How does an antibody grip a surface crowded with charge? This site on an acyl carrier protein from Cytophagales mixes lysines and arginines with acidic groups and a few nonpolar side chains. Charged groups are comfortable in water, so a binder that covers them must replace the interactions it takes away.

Target sequence: MIVTNKAIEKEVIRIISRTKEIKPTRLQAEARLSQDFGFDTLDLVDIILELEKNFGITIPDEVPINTVGDFIDYVASNTMRAAC

Starting antibody Fv: VH: EVKLHQSGAELVNPGASVKISCKAPGYISTSSWIEWVKQRPGHGLEWIGEIQPGRGETNYNEKFKDKATFTADTSSNTAYMQLSSLTSDDSAVYYCAKTWEMYWGQGTTVTVSS VL: DIELTQSPSSMYASLGERVTITCKASQDISEYLNWFQQKPGKSPKTLIYHADSLKDGVPSRFSGSGSGQDYSLIISSLEFEDMGIYYCLQQYSEPETFGGGTKLELK

A model of the two together, with the target as the first chain:
Amino acid sequence: MIVTNKAIEKEVIRIISRTKEIKPTRLQAEARLSQDFGFDTLDLVDIILELEKNFGITIPDEVPINTVGDFIDYVASNTMRAAC
Amino acid sequence: EVKLHQSGAELVNPGASVKISCKAPGYISTSSWIEWVKQRPGHGLEWIGEIQPGRGETNYNEKFKDKATFTADTSSNTAYMQLSSLTSDDSAVYYCAKTWEMYWGQGTTVTVSS
Amino acid sequence: DIELTQSPSSMYASLGERVTITCKASQDISEYLNWFQQKPGKSPKTLIYHADSLKDGVPSRFSGSGSGQDYSLIISSLEFEDMGIYYCLQQYSEPETFGGGTKLELK
């Protein structure tokens, strides 16, 4: 089954929202994780672990993640294309 | 289960002010928002606005920007809403909520005497 | 402001019945819609967030659906404790706005 990019975006936003207690509507793709939400390294690790768990993927430490859109893009590139 | 604890009922005179507290168990993260909601019979539910205690950011519903003032004390994990210049229209139950209304306080009844 | 129109405003239903409550937004709200229940004298209890996500601890007989302007709350098999008033809430645009409520009563 192919999961659309819109469905992945919704699920990534849902996971970040639940994990860090942020309204889904504030999680715009261009929103900057450090500057706009004050996330430190531990906050990012929390999000990464939940995304890895829920999507069955690995997000290596060297992947540059600076915005919400970066999470969405990485998950979309590494989840749908691996399925069947 | 997260539950918010609000201050007790208030009976106040017209023209006075009241300050309602909303205490979260544990700590409030820097990204958390505390929402304030008004409920009156016949007027349904109204969003008053919100505060992000970690950053001190506030968003007010335009209808309430001259009525309500939000503050917070992160050391006590407590948010506050002050209602000023009270009239009978301000008599209502007021709720705080956390995480976009996922967790609600028990409500604070404000009664403005006639 | 975005208006939410709930239908019906009140209804009677029997135990075990499937109940559908609708919420129509005055514009597209992109699934930024919550459902909550309020019983008399009690604070609200959130059931569904983001249109279709079930809050932890809410019975699985509750579900949500919809997109764009049209959203529904579904109770697959009504139970006695489901009596109360149901509200929708949009968080797409400030100010956040609530539907007028749907009062659900048992026959």

Numbering is sequential along each chain. Binder residues carry the prefix VH or VL, and unprefixed residues belong to the target. At the start, acidic binder residues pair with K10, K23 and R26, while VH W100 and VL Y32 cover the stretch from I22 to T25.

All structures here are generated by a model, and all outcomes are predicted from them rather than measured. Each round mutates the reference, the best design so far, and is compared with it.

## Round 1

VH W100→Q + VL E94→D ranks higher than the starting design and becomes the reference. The tryptophan lies against I22, K23 and P24, whereas glutamine rests on E21 and hydrogen bonds to the S17 backbone. The shorter acid at VL 94 switches its salt bridge from R26 to K23, which loses VH E35 as a partner. An amide may suit this polar patch, but the two mutations' effects cannot be separated.

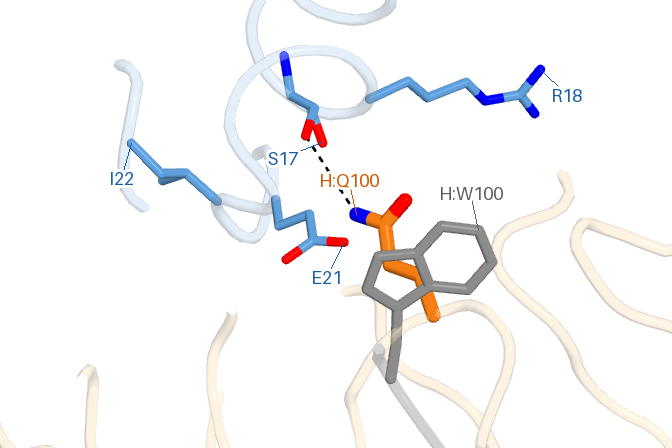
VH W100→Q near S17, R18, E21 and I22, with the old binder laid onto the new pose (old side chain gray, new orange, target blue). Dashes in these pictures mark polar contacts in a single prediction; only those that persist from model to model count as bonds in the text.

## Round 2

VH S32→N + VL Y92→D comes out behind in the prediction. Serine and asparagine at VH 32 both merely graze E21. VL Y92, however, covers P24 and T25 and hydrogen bonds to T25 through its backbone, while aspartate hardly reaches T25. Losing the ring's packing is the likelier cost.

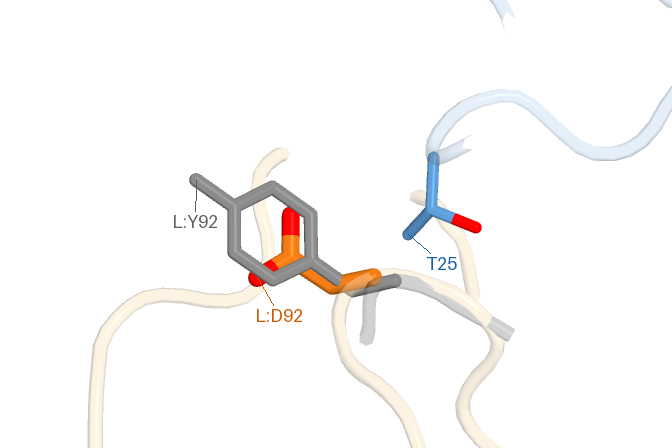
VL Y92→D beside T25, with the old binder laid onto the new pose.

## Round 3

VL Q91→Y + VL E96→S comes out ahead, and both mutations are carried forward. VL 91 stays at the fringe of K23 and P24, while VL 96 trades a salt bridge to K23 for a hydrogen bond. Elsewhere, VL E31 pairs with K10, and VH E50 and VH K98 lose salt bridges. With VL D94 already countering K23, a small neutral partner may be enough.

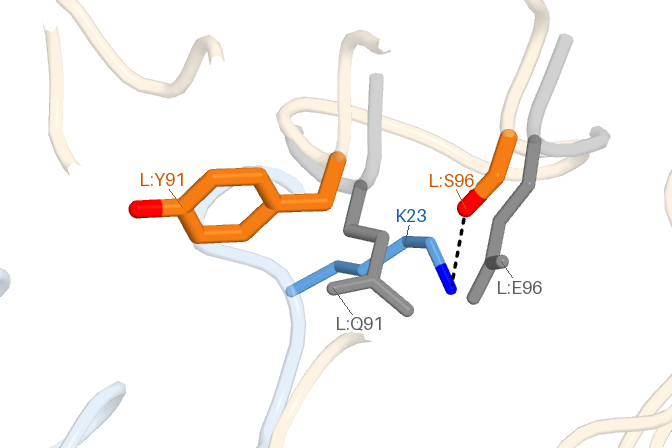
VL Q91→Y + VL E96→S around K23.

## Round 4

VL D94→Y + VL S96→G ranks far lower. In the reference, the aspartate and serine hold K23 by a salt bridge and a hydrogen bond. The variant cannot be placed reliably, so its contacts are unknown, but removing both the charge and the serine hydroxyl plausibly leaves that lysine poorly satisfied.

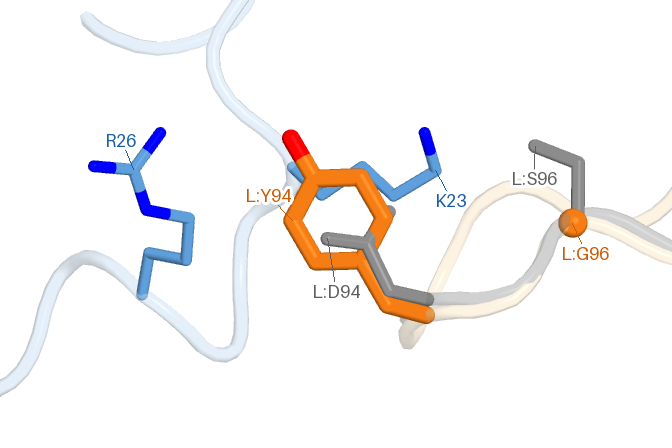
VL D94→Y + VL S96→G near K23 and R26, with the variant laid onto the reference pose.

## Round 5

With VL S53→A + VL Y91→S + VL S96→D, the design falls far behind. VL 53 has no lasting target contact in either form, and VL 91 remains marginal. VL D96 forms a salt bridge with K23, and further bridges appear to K23 and R26. These apparent gains do not explain the result, though crowding acids together or removing the ring could carry a cost.

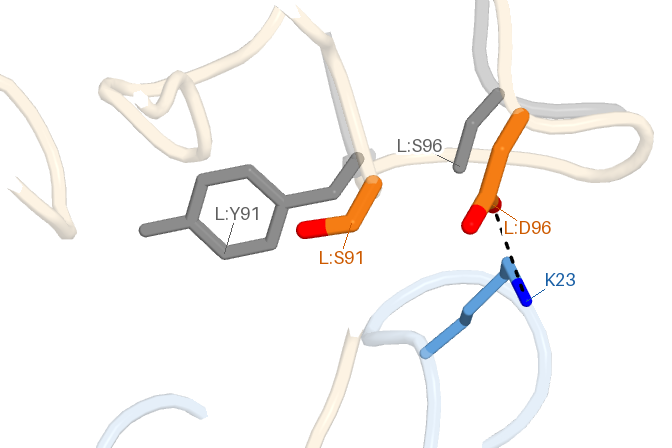
VL Y91→S + VL S96→D beside K23.

## Round 6

VH S32→R + VH Q100→K ranks about level, so the reference stays. Both new side chains are positive and near E21, yet neither forms a salt bridge with it. VH 32 still only brushes the glutamate, and lysine leans on it as glutamine does. Nearby opposite charges do not necessarily pair.

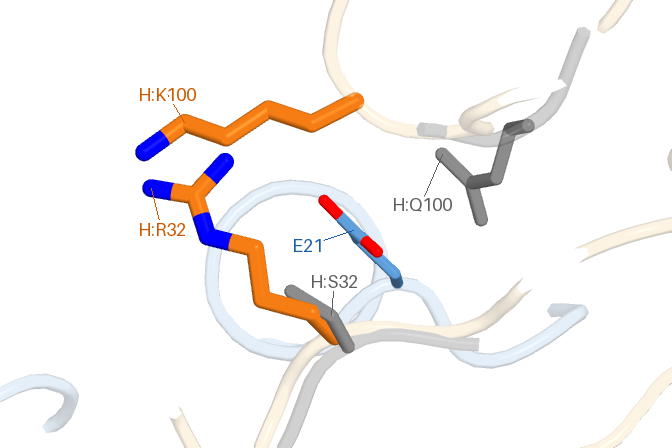
VH S32→R + VH Q100→K around E21, with the old binder laid onto the new pose.

## Round 7

The prediction ranks VH R55→I + VL Y92→A lower. Arginine pairs with D43 and hydrogen bonds to the G38 backbone, while isoleucine can do neither and just skims Q35 and D36. Alanine gives up the tyrosine's close fit on P24 and T25, along with the backbone hydrogen bonds to T25. The binder shifts, perhaps because separate anchors loosen together.

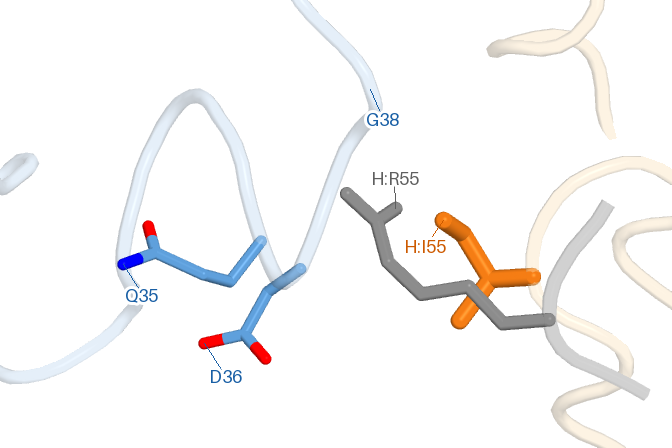
VH R55→I near Q35, D36 and G38, with the old binder laid onto the new pose.

## Round 8

VH T99→G + VL Y91→G + VL D94→E comes out far behind, with no dependable pose. The threonine and tyrosine have little target contact in the reference, but glycines could loosen their loops. Glutamate lengthens the acid that pairs with K23. Since the starting design accommodates VL E94, the glycines are reasonable suspects.

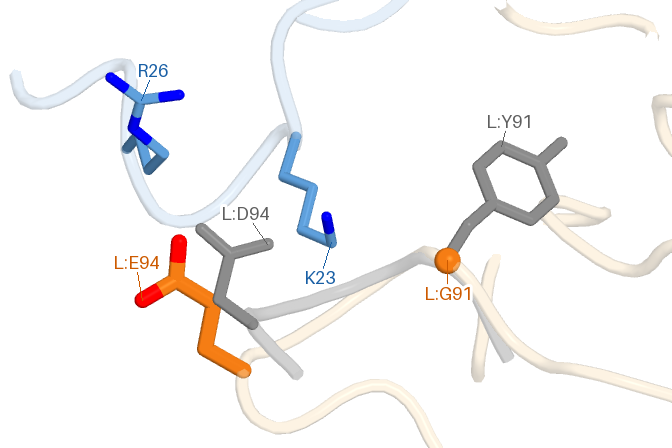
VL Y91→G + VL D94→E near K23 and R26.

## Round 9

VH S32→H + VL E31→A ranks lower. Histidine gains a hydrogen bond to E21 that serine lacks, but alanine removes a salt bridge to K10, and VH R55 loses its bond to the G38 backbone. The new interaction apparently does not repay the losses.

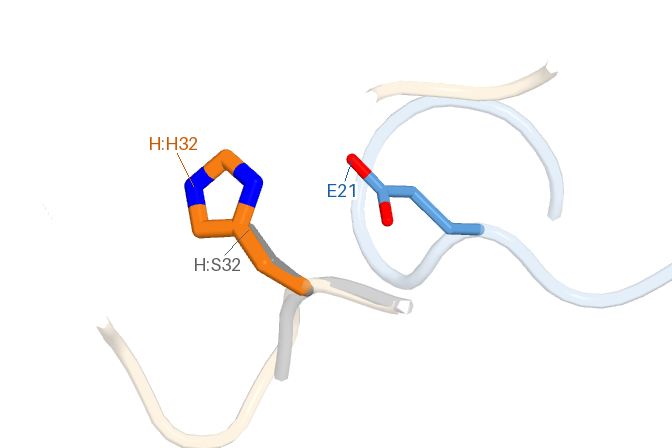
VH S32→H beside E21.

## Round 10

VL E31→D + VL Y32→L puts the design far behind. In the reference, the glutamate reaches K10 and the tyrosine sits against P24. No trustworthy pose emerges for the variant. A shorter acid may miss the lysine, and leucine lacks the flat aromatic face that often suits proline.

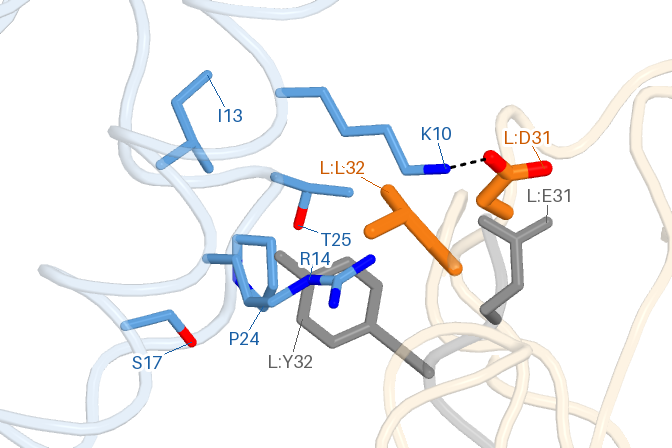
VL E31→D + VL Y32→L among K10, I13, R14, S17, P24 and T25.

## Round 11

VL S30→L + VL D94→V ranks far lower, and its placement is uncertain. The serine only grazes K10, whereas the aspartate lies along K23 and pairs with its charge. Both replacements are nonpolar and cannot compensate a lysine for lost water. Together with round 4, this suggests that the acid at VL 94 matters.

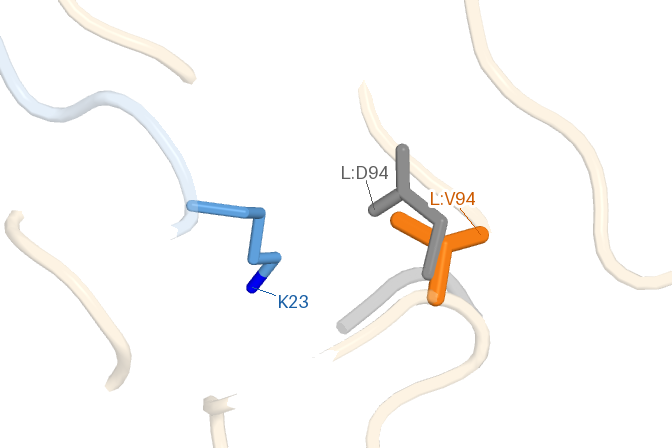
VL D94→V beside K23.

## Round 12

For VL Y92→P + VL S96→D, the ranking is far lower, with no reliable pose to inspect. Proline removes the aromatic cover over P24 and T25, and it lacks a backbone NH at a position whose backbone bonds to T25. Aspartate replaces the hydroxyl facing K23. Both variants carrying VL D96 fare badly, though neither tests it alone.

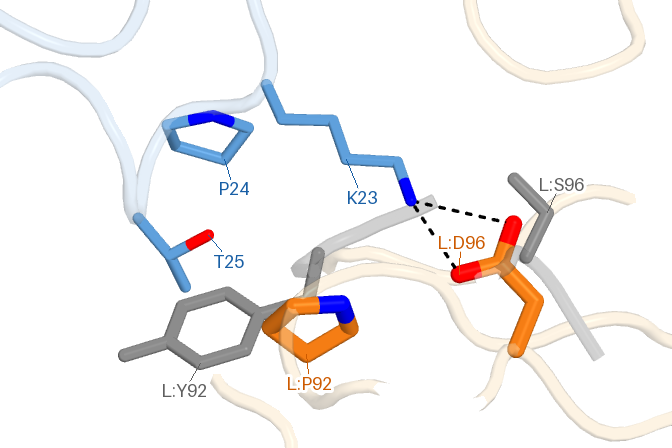
VL Y92→P + VL S96→D near K23, P24 and T25.

## Round 13

VH R55→K + VL E31→D + VL Y91→Q comes out roughly even and is not kept. Lysine rests on G38 without the arginine's polar bonds, VL D31 loses K10, and VL 91 stays peripheral. New contacts from VH E50 and VH N59 to R26 may compensate. Tolerance of these mutations hints that VL Y32→L matters more in round 10, and VL E96→S in round 3.

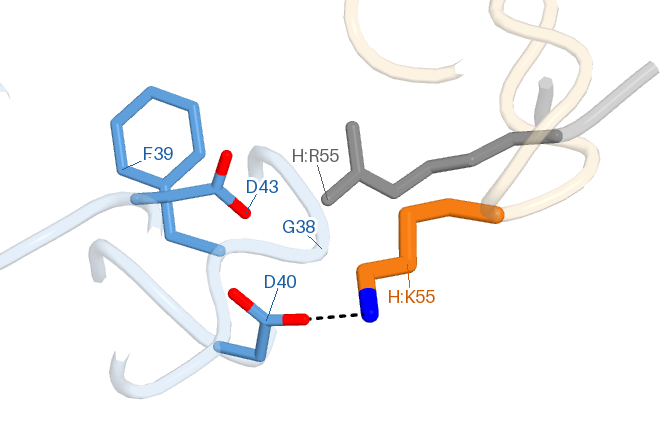
VH R55→K near G38, F39, D40 and D43.

## Round 14

VH Q100→F + VL S96→W lands far behind in the prediction. Large rings replace the glutamine lying on E21 and the serine bonded to K23, and the model finds no convincing arrangement. Tryptophan may be too bulky for the serine's place, although the phenylalanine could also contribute.

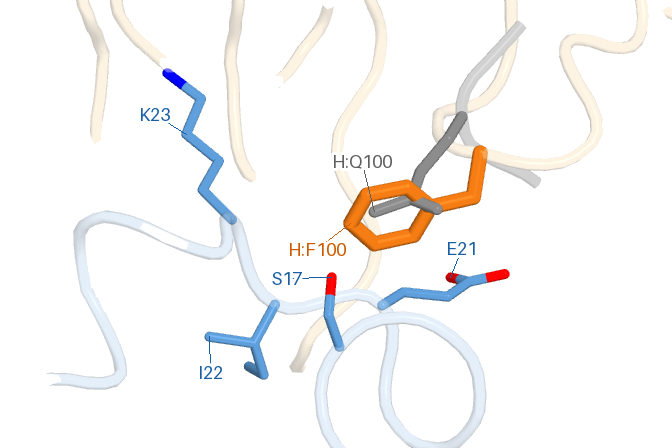
VH Q100→F near S17, E21, I22 and K23.

## Round 15

VH R55→K + VH E57→L + VL S30→D ranks higher and becomes the reference. Lysine lies against G38 and this time preserves the salt bridge to D43. Leucine meets F37, giving a nonpolar contact where glutamate has no lasting partner. VL D30 takes over the K10 salt bridge from VL E31, and R26 gains VH E50, VH N59 and VL D94 as partners. Because VH R55→K also appears in the level result of round 13, the other two mutations are likelier sources of the gain.

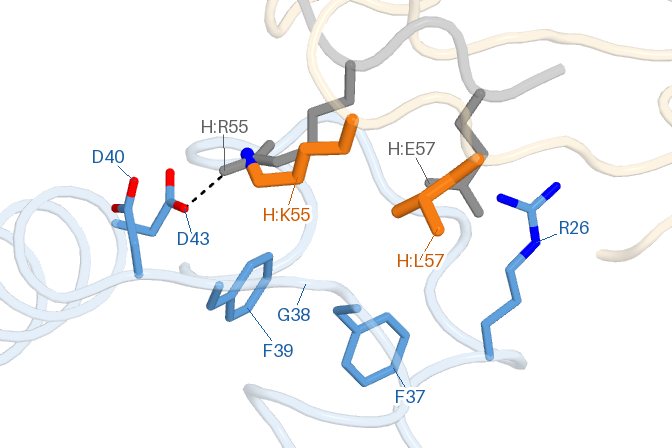
VH R55→K + VH E57→L near R26, F37, G38, F39, D40 and D43.

## Round 16

VH T99→R + VH Q100→F comes out behind. Both original residues rest on E21. Arginine hydrogen bonds to the E21 backbone but brings its positive charge close to R26, while phenylalanine spreads over E21, I22 and K23. Repulsion, together with lost bonds from VH K55 to D43 and VL H50 to R14, may outweigh the added packing.

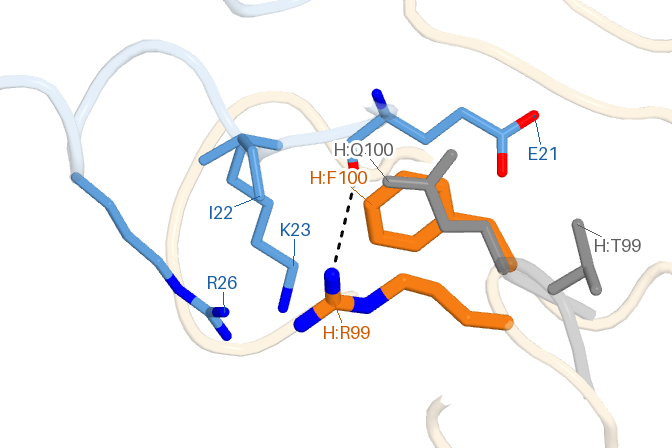
VH T99→R + VH Q100→F near E21, I22, K23 and R26, with the old binder laid onto the new pose.

## What the predictions favor

The best design is that of round 15, which also carries the mutations of rounds 1 and 3. It ranks far higher than the start, and its interface is predicted with confidence.

Final sequence: VH: EVKLHQSGAELVNPGASVKISCKAPGYISTSSWIEWVKQRPGHGLEWIGEIQPGKGLTNYNEKFKDKATFTADTSSNTAYMQLSSLTSDDSAVYYCAKTQEMYWGQGTTVTVSS VL: DIELTQSPSSMYASLGERVTITCKASQDIDEYLNWFQQKPGKSPKTLIYHADSLKDGVPSRFSGSGSGQDYSLIISSLEFEDMGIYYCLQYYSDPSTFGGGTKLELK

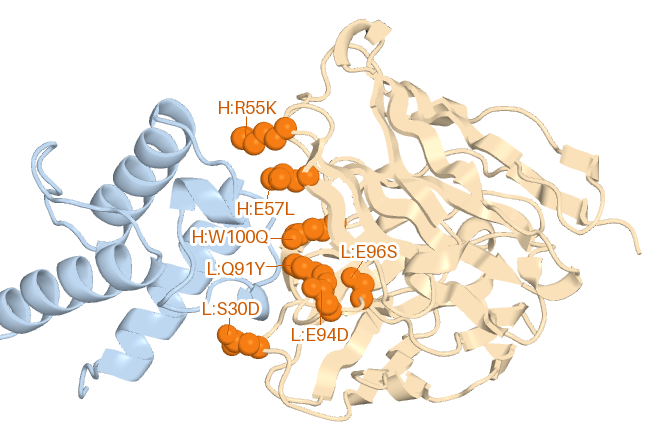
The whole final complex, with the target pale blue, the binder pale orange and side chains that differ from the start as orange spheres.

Because mutations always arrive in groups, preferences at single positions remain inferences. For the target's basic residues, the predictions favor well-placed acids: VL D94 at K23 and R26, VH E50 at R26, and VL D30 at K10. A small neutral hydroxyl at VL 96 completes the setting for K23, and VL H50 hydrogen bonds to R14.

Around these charges, they favor aromatic rings at VL 32 and VL 92 against P24, with the VL 92 backbone free to bond to T25. VH W33, VH T99 and VH Q100 enclose E21. Further along, a nonpolar side chain at VH 57 meets F37, and a positive one at VH 55 reaches D43.

The changes to avoid are those seen in lower-ranking designs: an uncharged residue at VL 94, aspartate, glycine or tryptophan at VL 96, loss of the rings over P24, glycines at VH 99 and VL 91, and added positive charge beside R26. On this surface, the placement of a salt bridge appears to matter more than adding another.